How can a small protein grip a surface that is both charged and greasy? This site, on a Nocardia protein of the antibiotic biosynthesis monooxygenase family, mixes helical glutamates with nonpolar side chains and a tryptophan-bearing loop. A binder must cover the oily parts without stranding charges that water would otherwise satisfy.

The target sequence: MSGVCAGAPWGYSSDASTDVASTGDSTIDFFELCPESTFESQLEATDGPFTLLDIVVVPEGGVDTAVAAWRETTQFMRQRTGLLRADLYRGTRGSTVLINLAVWESAAALLEAVQDPGFAEVTSGYPAGCRCTRQAMAPVAVAGICVS

The starting 94-residue minibinder: LSEEVKRMLEEALEEAGRKARKHPNLITYKVYKLGGEVSKHIDDPELRRLYEELLAAAKAVQAKVKAGEDKDEAMREFERAFRRFARELRRLLA

This is the structural model for those sequences.
Amino acid sequence: MSGVCAGAPWGYSSDASTDVASTGDSTIDFFELCPESTFESQLEATDGPFTLLDIVVVPEGGVDTAVAAWRETTQFMRQRTGLLRADLYRGTRGSTVLINLAVWESAAALLEAVQDPGFAEVTSGYPAGCRCTRQAMAPVAVAGICVS
Amino acid sequence: LSEEVKRMLEEALEEAGRKARKHPNLITYKVYKLGGEVSKHIDDPELRRLYEELLAAAKAVQAKVKAGEDKDEAMREFERAFRRFARELRRLLA
């Protein structure tokens, strides 16, 4: 027995007294764009495949570090059941914005992956001071323009 | 434990039960959230043991939902585990 993990935590490590945007153990500060429609409530309404949108605002000088952290995090997530696709975009002309678009099989699959102890470990590579907002997105069919 | 924390934990317990029944596809997450809140304030071996049983029951429900299979028996097992966990938690909060 390892003995070194005395009092190992049980349960999800995020502070339930704060919204999902702030985990308390993360170097990333999560926030809600739509206070009336929290990310958690969007996941509760999601029954099948959906697109996770992460918008990450990175401190000046930290974008390359954040991209490297995204690589490590995404390599971890690809080993989880249910990640179908992930694409990263960075803002141009010195922008400090990164966007992750990831297609997940289900909200449950995403939540199982973020509950894995390895998730907190790989996300620790993001530079301190990153701010992130998340949405559970669905494609929209617009007649004559695009299909969903 | 302060009376405020006791009230907050009772509310978290009731919310977890209600949300688990309403969103069985996320039942494991709801149990994880509950465990995270409880473990911030209580370090009790019997409660932890009951939590582990509750989590195992939640995972069984979620597996049935994921497979598109009938979840009724797994849900009854979850409800039994939830009642045992809730009873012990309330005893510790008393």
């Amino acid at each position: 027995m390892s003995g070194v993990c005395a009092g190992a935590p049980w349960g999800y490590s995020s502070d339930a007294s704060t919204d999902v945007a702030s985990t308390g153990d993360s170097t990333i500060d999560f926030f809600e764009l739509c206070p009336e429609s929290t990310f958690e409530s969007q996941l509760e309404a999601t029954d099948g495949p959906f697109t996770l949108l992460d918008i990450v605002v990175v401190p000046e000088g930290g974008v390359d570090t954040a991209v490297a952290a995204w690589r490590e995090t995404t390599q971890f997530m690809r080993q989880r059941t249910g990640l179908l696709r992930a694409d990263l975009y960075r803002g141009t002309r010195g922008s400090t914005v990164l966007i992750n678009l990831a297609v997940w099989e289900s909200a449950a699959a995403l939540l199982e992956a973020v509950q894995d102890p390895g998730f907190a470990e790989v996300t620790s590579g993001y530079p301190a001071g990153c701010r992130c907002t998340r949405q559970a997105m669905a494609p929209v069919a617009v007649a004559g323009i695009c299909v969903s | 434990l302060s009376e405020e924390v006791k009230r907050m934990l009772e509310e978290a317990l009731e919310e977890a039960g209600r949300k688990a029944r309403k969103h069985p596809n996320l039942i494991t997450y709801k149990v994880y959230k509950l465990g995270g809140e409880v473990s911030k304030h209580i370090d009790d071996p019997e409660l932890r043991r009951l939590y582990e049983e509750l989590l195992a029951a939640a995972k069984a429900v979620q597996a049935k939902v994921k497979a598109g299979e009938d979840k009724d028996e797994a849900m009854r097992e979850f409800e039994r585990a939830f009642r045992r966990f809730a009873r012990e938690l309330r005893r510790l909060l008393a």

All structures and effects reported here come from computation, and none is measured. Each design is built on, and compared with, the best design so far.

Is it correct that Y32R outperforms the starting design in predicted binding? Correct, it does. In the binder's second helix, Tyr32 lies against target Gly11, Tyr12 and Gln115. Arginine gives up Gly11 and a backbone hydrogen bond to Tyr12 but adds a salt bridge to target Glu112, which probably explains the gain. Y32R carries forward.

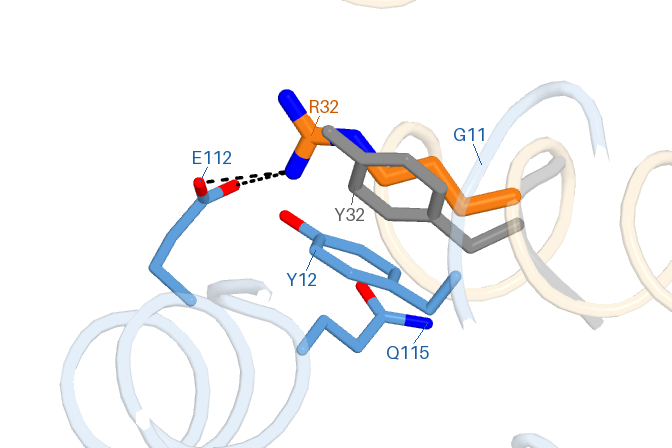
Y32R near target Tyr12, Glu112 and Gln115, with the old side chain gray, the new one orange and target residues blue. Throughout, dashed lines are the polar contacts of just the one model drawn; a bond that most other predictions lack is treated as absent in the text.

With K33F, is predicted binding tightened or loosened? Loosened, and greatly. Binder Lys33, also in the second helix, forms salt bridges with target Asp19 and Glu40. Phenylalanine rests against target Ser14 and Asp19 but cannot pair with a carboxylate, so lost charge pairing is the likely cost.

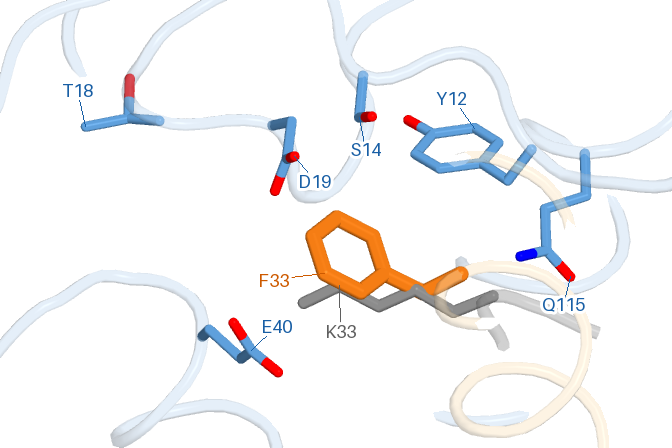
K33F beside target Ser14, Asp19 and Glu40.

Would K33R, K40A, L47I and R48H together be expected to raise or lower binding? Lower it, most likely. Binder Arg33 keeps the bridge to target Glu40 but loses Asp19. In the third helix, His48 still meets target Trp10, while Ile47 only grazes it. Binder position 40 stays marginal. The binder also shifts, so blame is hard to assign.

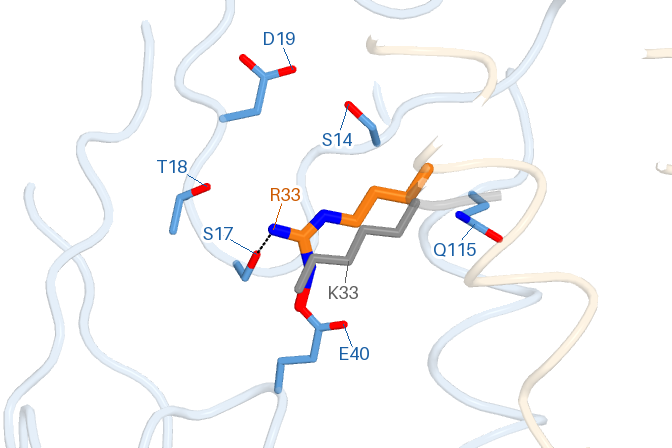
K33R near target Asp19 and Glu40.

Should R32E with I42M worry or reassure us? Worry us, as binding is predicted to worsen. Binder Glu32 loses the bridge to target Glu112 and the packing on Tyr12, plausibly because like charges repel. Binder loop position 42 only brushes target Trp10 with either side chain.

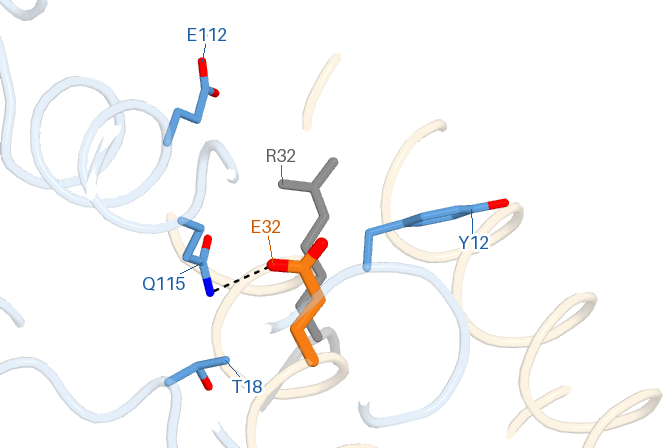
R32E near target Tyr12, Glu112 and Gln115.

Is it correct that L26Y beats the best design so far? Incorrect; it is predicted to bind far worse. Leu26, in the loop before the binder's second helix, nestles among target Glu44, Ala107, Ala108 and Leu111. With tyrosine, no reliable complex emerges, suggesting that this mostly nonpolar niche cannot take a larger ring with a polar tip.

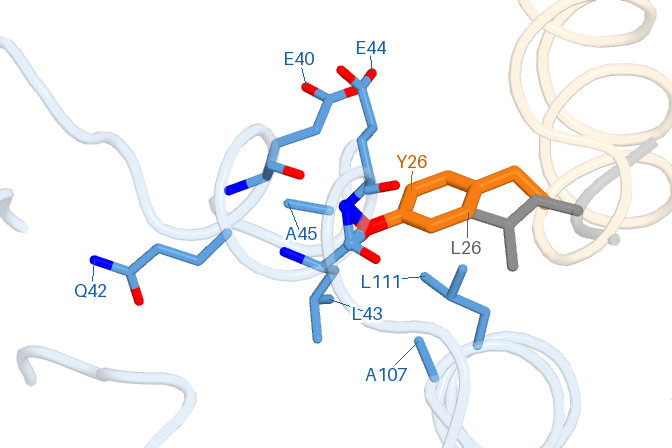
L26Y among target Leu43, Glu44, Ala107 and Leu111.

Do K33Q and K40Y tighten or loosen modelled binding? They loosen it, by the look of it. Neutral Gln33 on the binder loses both of lysine's salt bridges, while its Tyr40 finds no lasting partner. Binder Tyr29 also lets go of target Val20. The missing charge at 33 is a plausible cause.

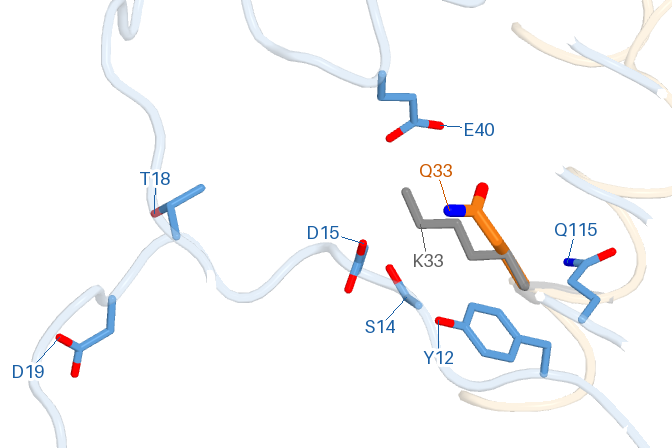
K33Q near target Asp19, Glu40 and Gln115.

Are K33H and S39M expected to raise or lower binding? Probably lower it. Binder His33 makes neither salt bridge. In the same helix, Ser39 packs against target Pro9 and Trp10 and hydrogen-bonds to the Trp10 backbone; methionine does none of this. The binder moves, and its Val38, Leu47 and Arg48 leave Trp10.

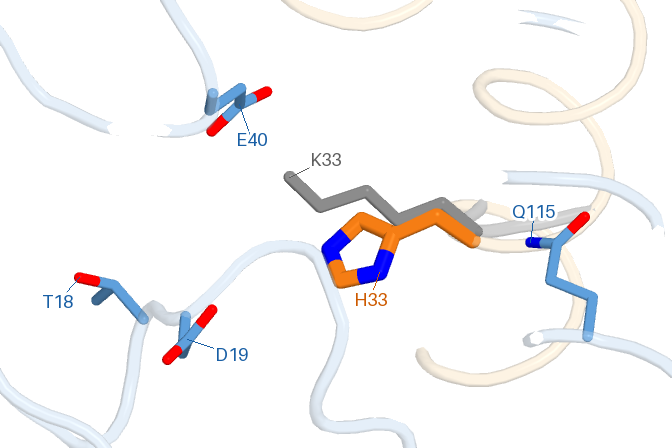
K33H near target Asp19, Glu40 and Gln115.

Is Y29F with R32K cause for concern or for hope? Concern, since predicted binding falls. Lacking a hydroxyl, Phe29 in the binder's second helix loses the hydrogen bond to the target's Val20 backbone, along with its Glu40 contact. Binder Lys32 remains positive yet misses target Glu112, perhaps for lack of reach. New backbone bonds to target Tyr12 apparently do not compensate.

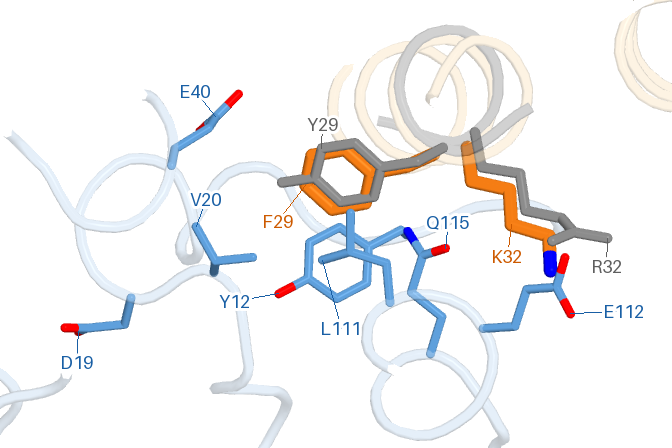
Y29F and R32K near target Tyr12, Val20, Glu40 and Glu112.

Is it correct that H23Y, Y29M, Q62N and F85L together improve predicted binding? Incorrect; they underperform badly, with no dependable placement of the binder. The replacements disturb the binder's His23 on target Glu44, Tyr29 on Leu111, Gln62 bonded to Glu112 and Phe85 on Trp10. No single culprit can be identified.

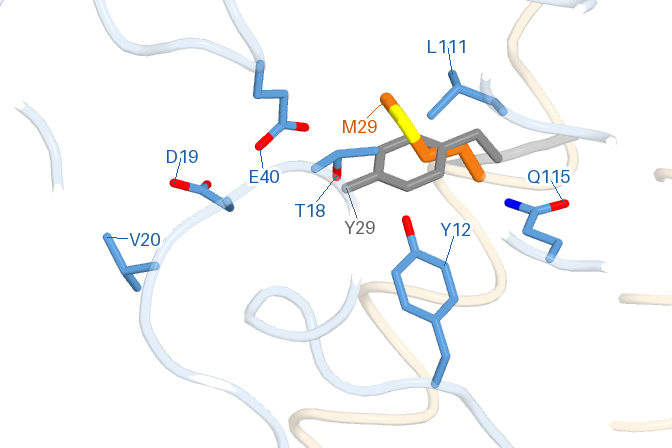
Y29M near target Val20, Glu40, Leu111 and Gln115.

With N25H and Y29S, is binding tightened or loosened? Tightened, according to the prediction. Binder loop residue Asn25 hardly reaches the target, whereas histidine hydrogen-bonds to the backbone of target Glu44 and Thr46. Binder Ser29 gives up Val20 and Glu40 but keeps Leu111 and a backbone bond to Gln115. The new loop bonds may outweigh those losses, though neither replacement is tested alone. Both carry forward.

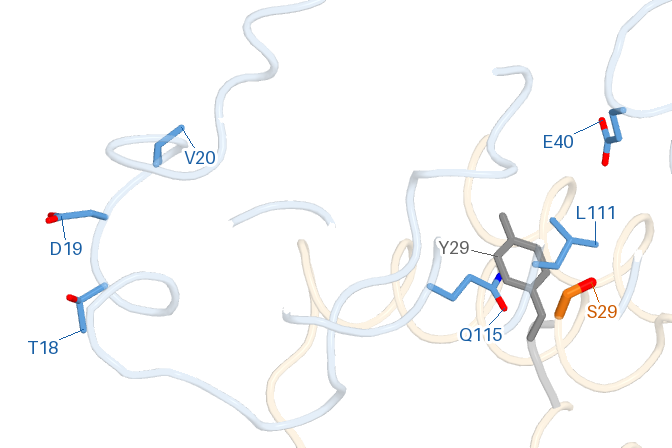
Y29S near target Val20, Glu40, Leu111 and Gln115.

Would K33Y, G35M, G36M and R48S be expected to raise or lower binding? Lower it sharply, with no credible complex. The binder loses Lys33's bridge to target Glu40 and Arg48's long side chain against Trp10. Methionines in place of two second-helix glycines might also crowd the interface.

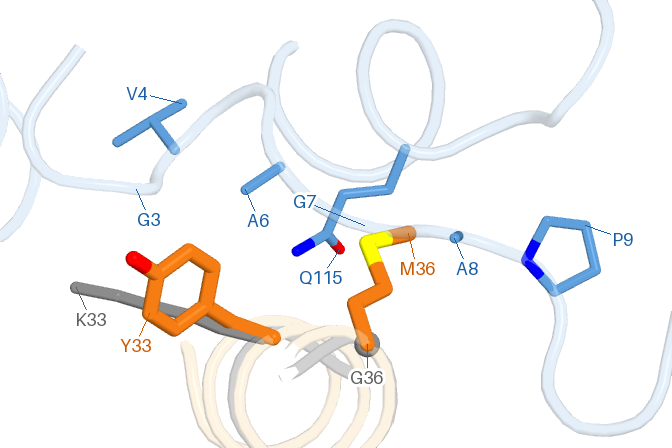
K33Y and G36M, laid onto the earlier design's pose, near target Gly7, Ala8, Pro9 and Gln115.

Should K33N, S39V, E52L and K66Y worry or reassure us? Worry us: predicted binding drops steeply and the binder's position is uncertain. Asparagine removes the charge facing target Glu40, and valine alters a Trp10 contact. Binder Glu52 and Lys66, in the third helix, are only fringe contacts beforehand, so the first two replacements are likelier suspects.

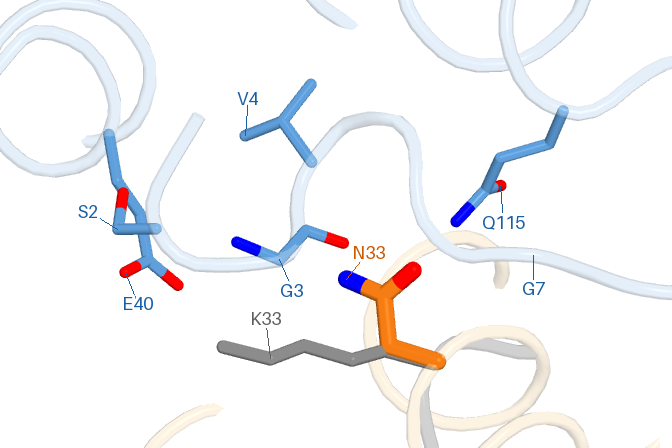
K33N, laid onto the earlier design's pose, near target Glu40 and Gln115.

Is it correct that H25Q with K30Y outperforms the best design so far? Incorrect; it is predicted to underperform. Binder Gln25 keeps the backbone bond to target Glu44 but drops Thr46. In the second helix, Tyr30 trades lysine's bridges to target Glu40 and Glu44 for a hydrogen bond to Glu44. Binder Lys19 takes over target Glu40 from Lys33. The contacts do not say which change costs more.

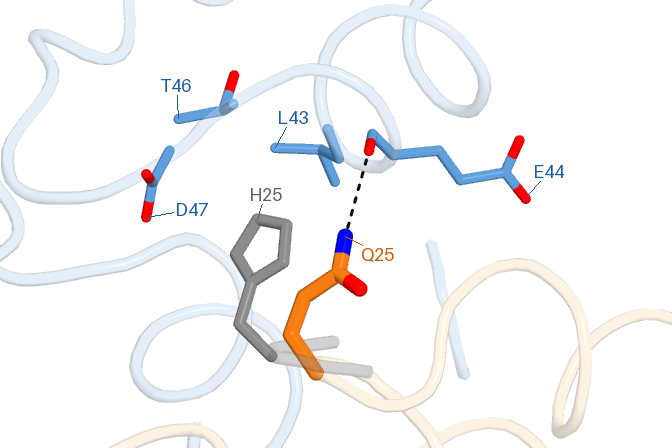
H25Q near target Glu44 and Thr46.

Do S29R, K33M, E52K and Q62E tighten or loosen predicted binding? They loosen it severely, leaving no trustworthy arrangement. Methionine cannot bridge to target Glu40, arginine brings a charge beside target Leu111, and binder Glu62 may repel target Glu112. These are only possible causes.

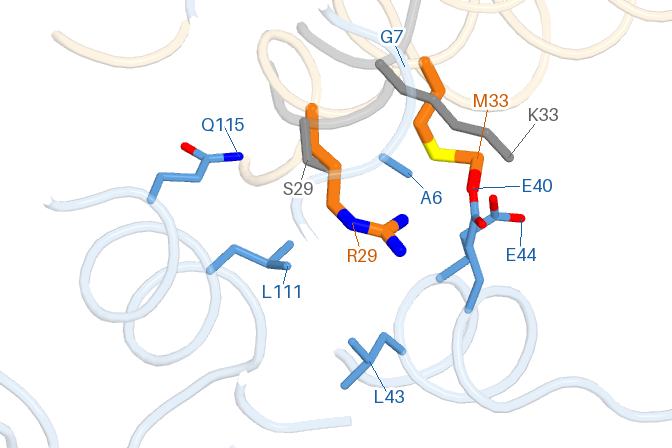
K33M and S29R near target Glu40, Leu111 and Gln115.

Are H23Y, L26E, V38T and R48V expected to raise or lower binding? Lower it greatly; the model finds no convincing fit. Glutamate puts a negative charge into binder Leu26's oily niche, next to target Glu44, which is probably costly. The other replacements alter contacts with target Glu44 and Trp10.

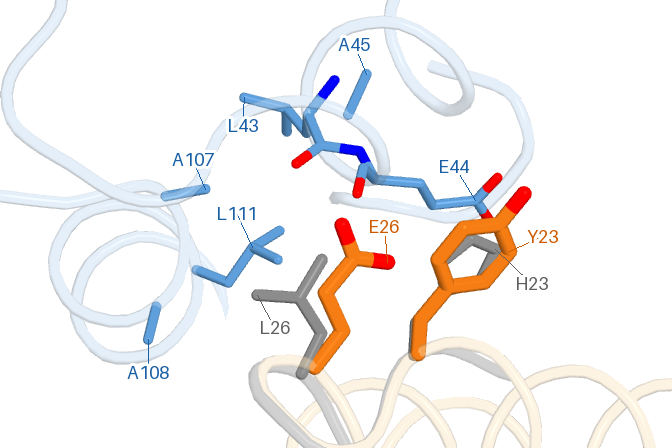
L26E and H23Y, laid onto the earlier design's pose, near target Glu44, Ala107, Ala108 and Leu111.

Is H23K with L26W cause for concern or for hope? Concern, as predicted binding is far worse and the docking unresolved. Lysine could in principle suit target Glu44, where binder His23 rests, but tryptophan is much bulkier than leucine. Crowding would fit the L26Y result.

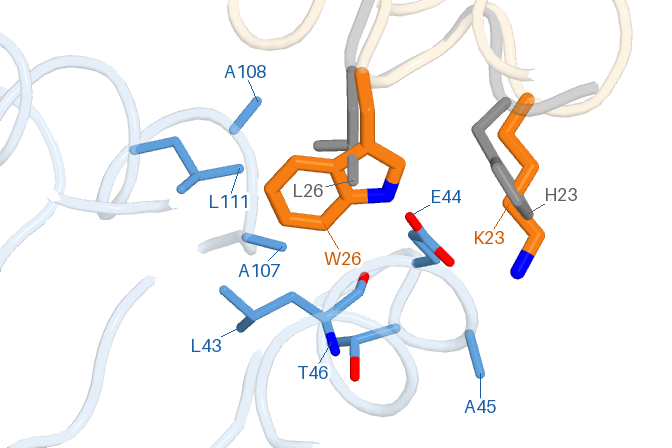
L26W and H23K, laid onto the earlier design's pose, near target Leu43, Glu44, Ala107 and Leu111.

Is it correct that K30E, V38A, L47H and R48L together improve predicted binding? Incorrect; they do far worse and yield no reliable complex. Binder position 30 turns negative where lysine bridges target Glu40 and Glu44, inviting repulsion. The other three replacements all rework the cradle around target Trp10.

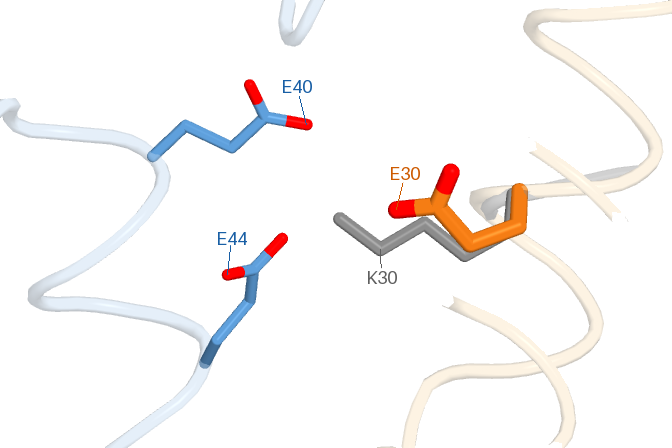
K30E, laid onto the earlier design's pose, facing target Glu40 and Glu44.

With S29Y, K30Y, E52Y and K66A, is binding tightened or loosened? Tightened, in the model. The binder's restored Tyr29 hydrogen-bonds to target Glu40 and lies against Leu111 and Gln115. Its Tyr30 trades salt bridges for a hydrogen bond to target Glu44, while its Lys19 picks up Glu40. Where binder Glu52 only skims target Trp10, tyrosine packs against it and bonds to the Ala8 and Trp10 backbone. Ala66 makes no stable contact. Pairing ring surface with hydrogen bonds may explain the gain, but no replacement earns separate credit. All four are kept.

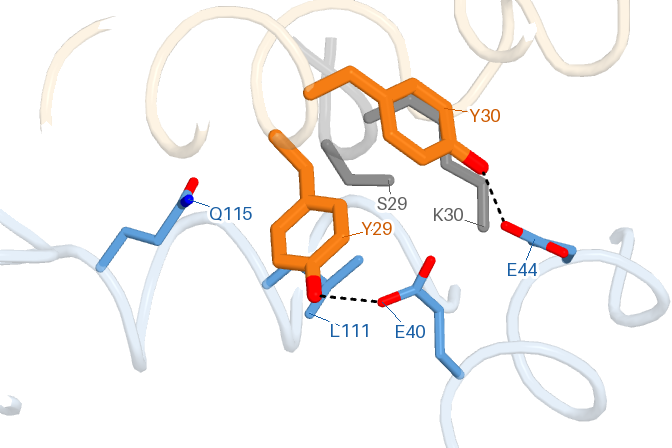
S29Y and K30Y near target Glu40, Glu44, Leu111 and Gln115.

This design is the best overall, predicted to bind far better than the start through a confidently modelled interface. Its net replacements are N25H, K30Y, Y32R, E52Y and K66A.

The final sequence: LSEEVKRMLEEALEEAGRKARKHPHLITYYVRKLGGEVSKHIDDPELRRLYYELLAAAKAVQAKVAAGEDKDEAMREFERAFRRFARELRRLLA

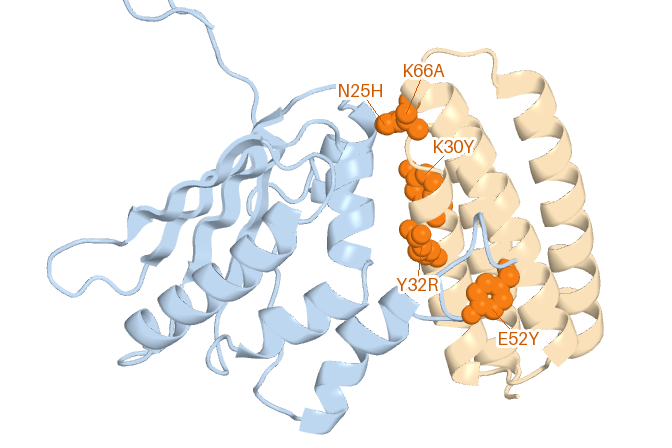
The final complex, with the target pale blue, the binder pale orange and side chains that differ from the start as orange spheres.

What does this target want from a binder? The predictions favor positive or hydrogen-bonding partners for its glutamates: binder Arg32 for target Glu112, and binder Lys19, Lys33, Tyr29 and Tyr30 for target Glu40 and Glu44. In the binder's loop they favor a compact, nonpolar Leu26 against target Ala107, Ala108 and Leu111, with His25 bonding to nearby backbone. Target Trp10 is cradled by binder Val38, Ser39, Leu47, Arg48, Tyr51, Tyr52 and Phe85, although none of these is tested alone.

The predictions disfavor bulky rings or a charge at binder position 26, acids facing the target's glutamates, and giving up Lys33, since every design that replaces it fares worse. The clearest evidence is for Arg32, Leu26 and Lys33, where single replacements isolate the effect.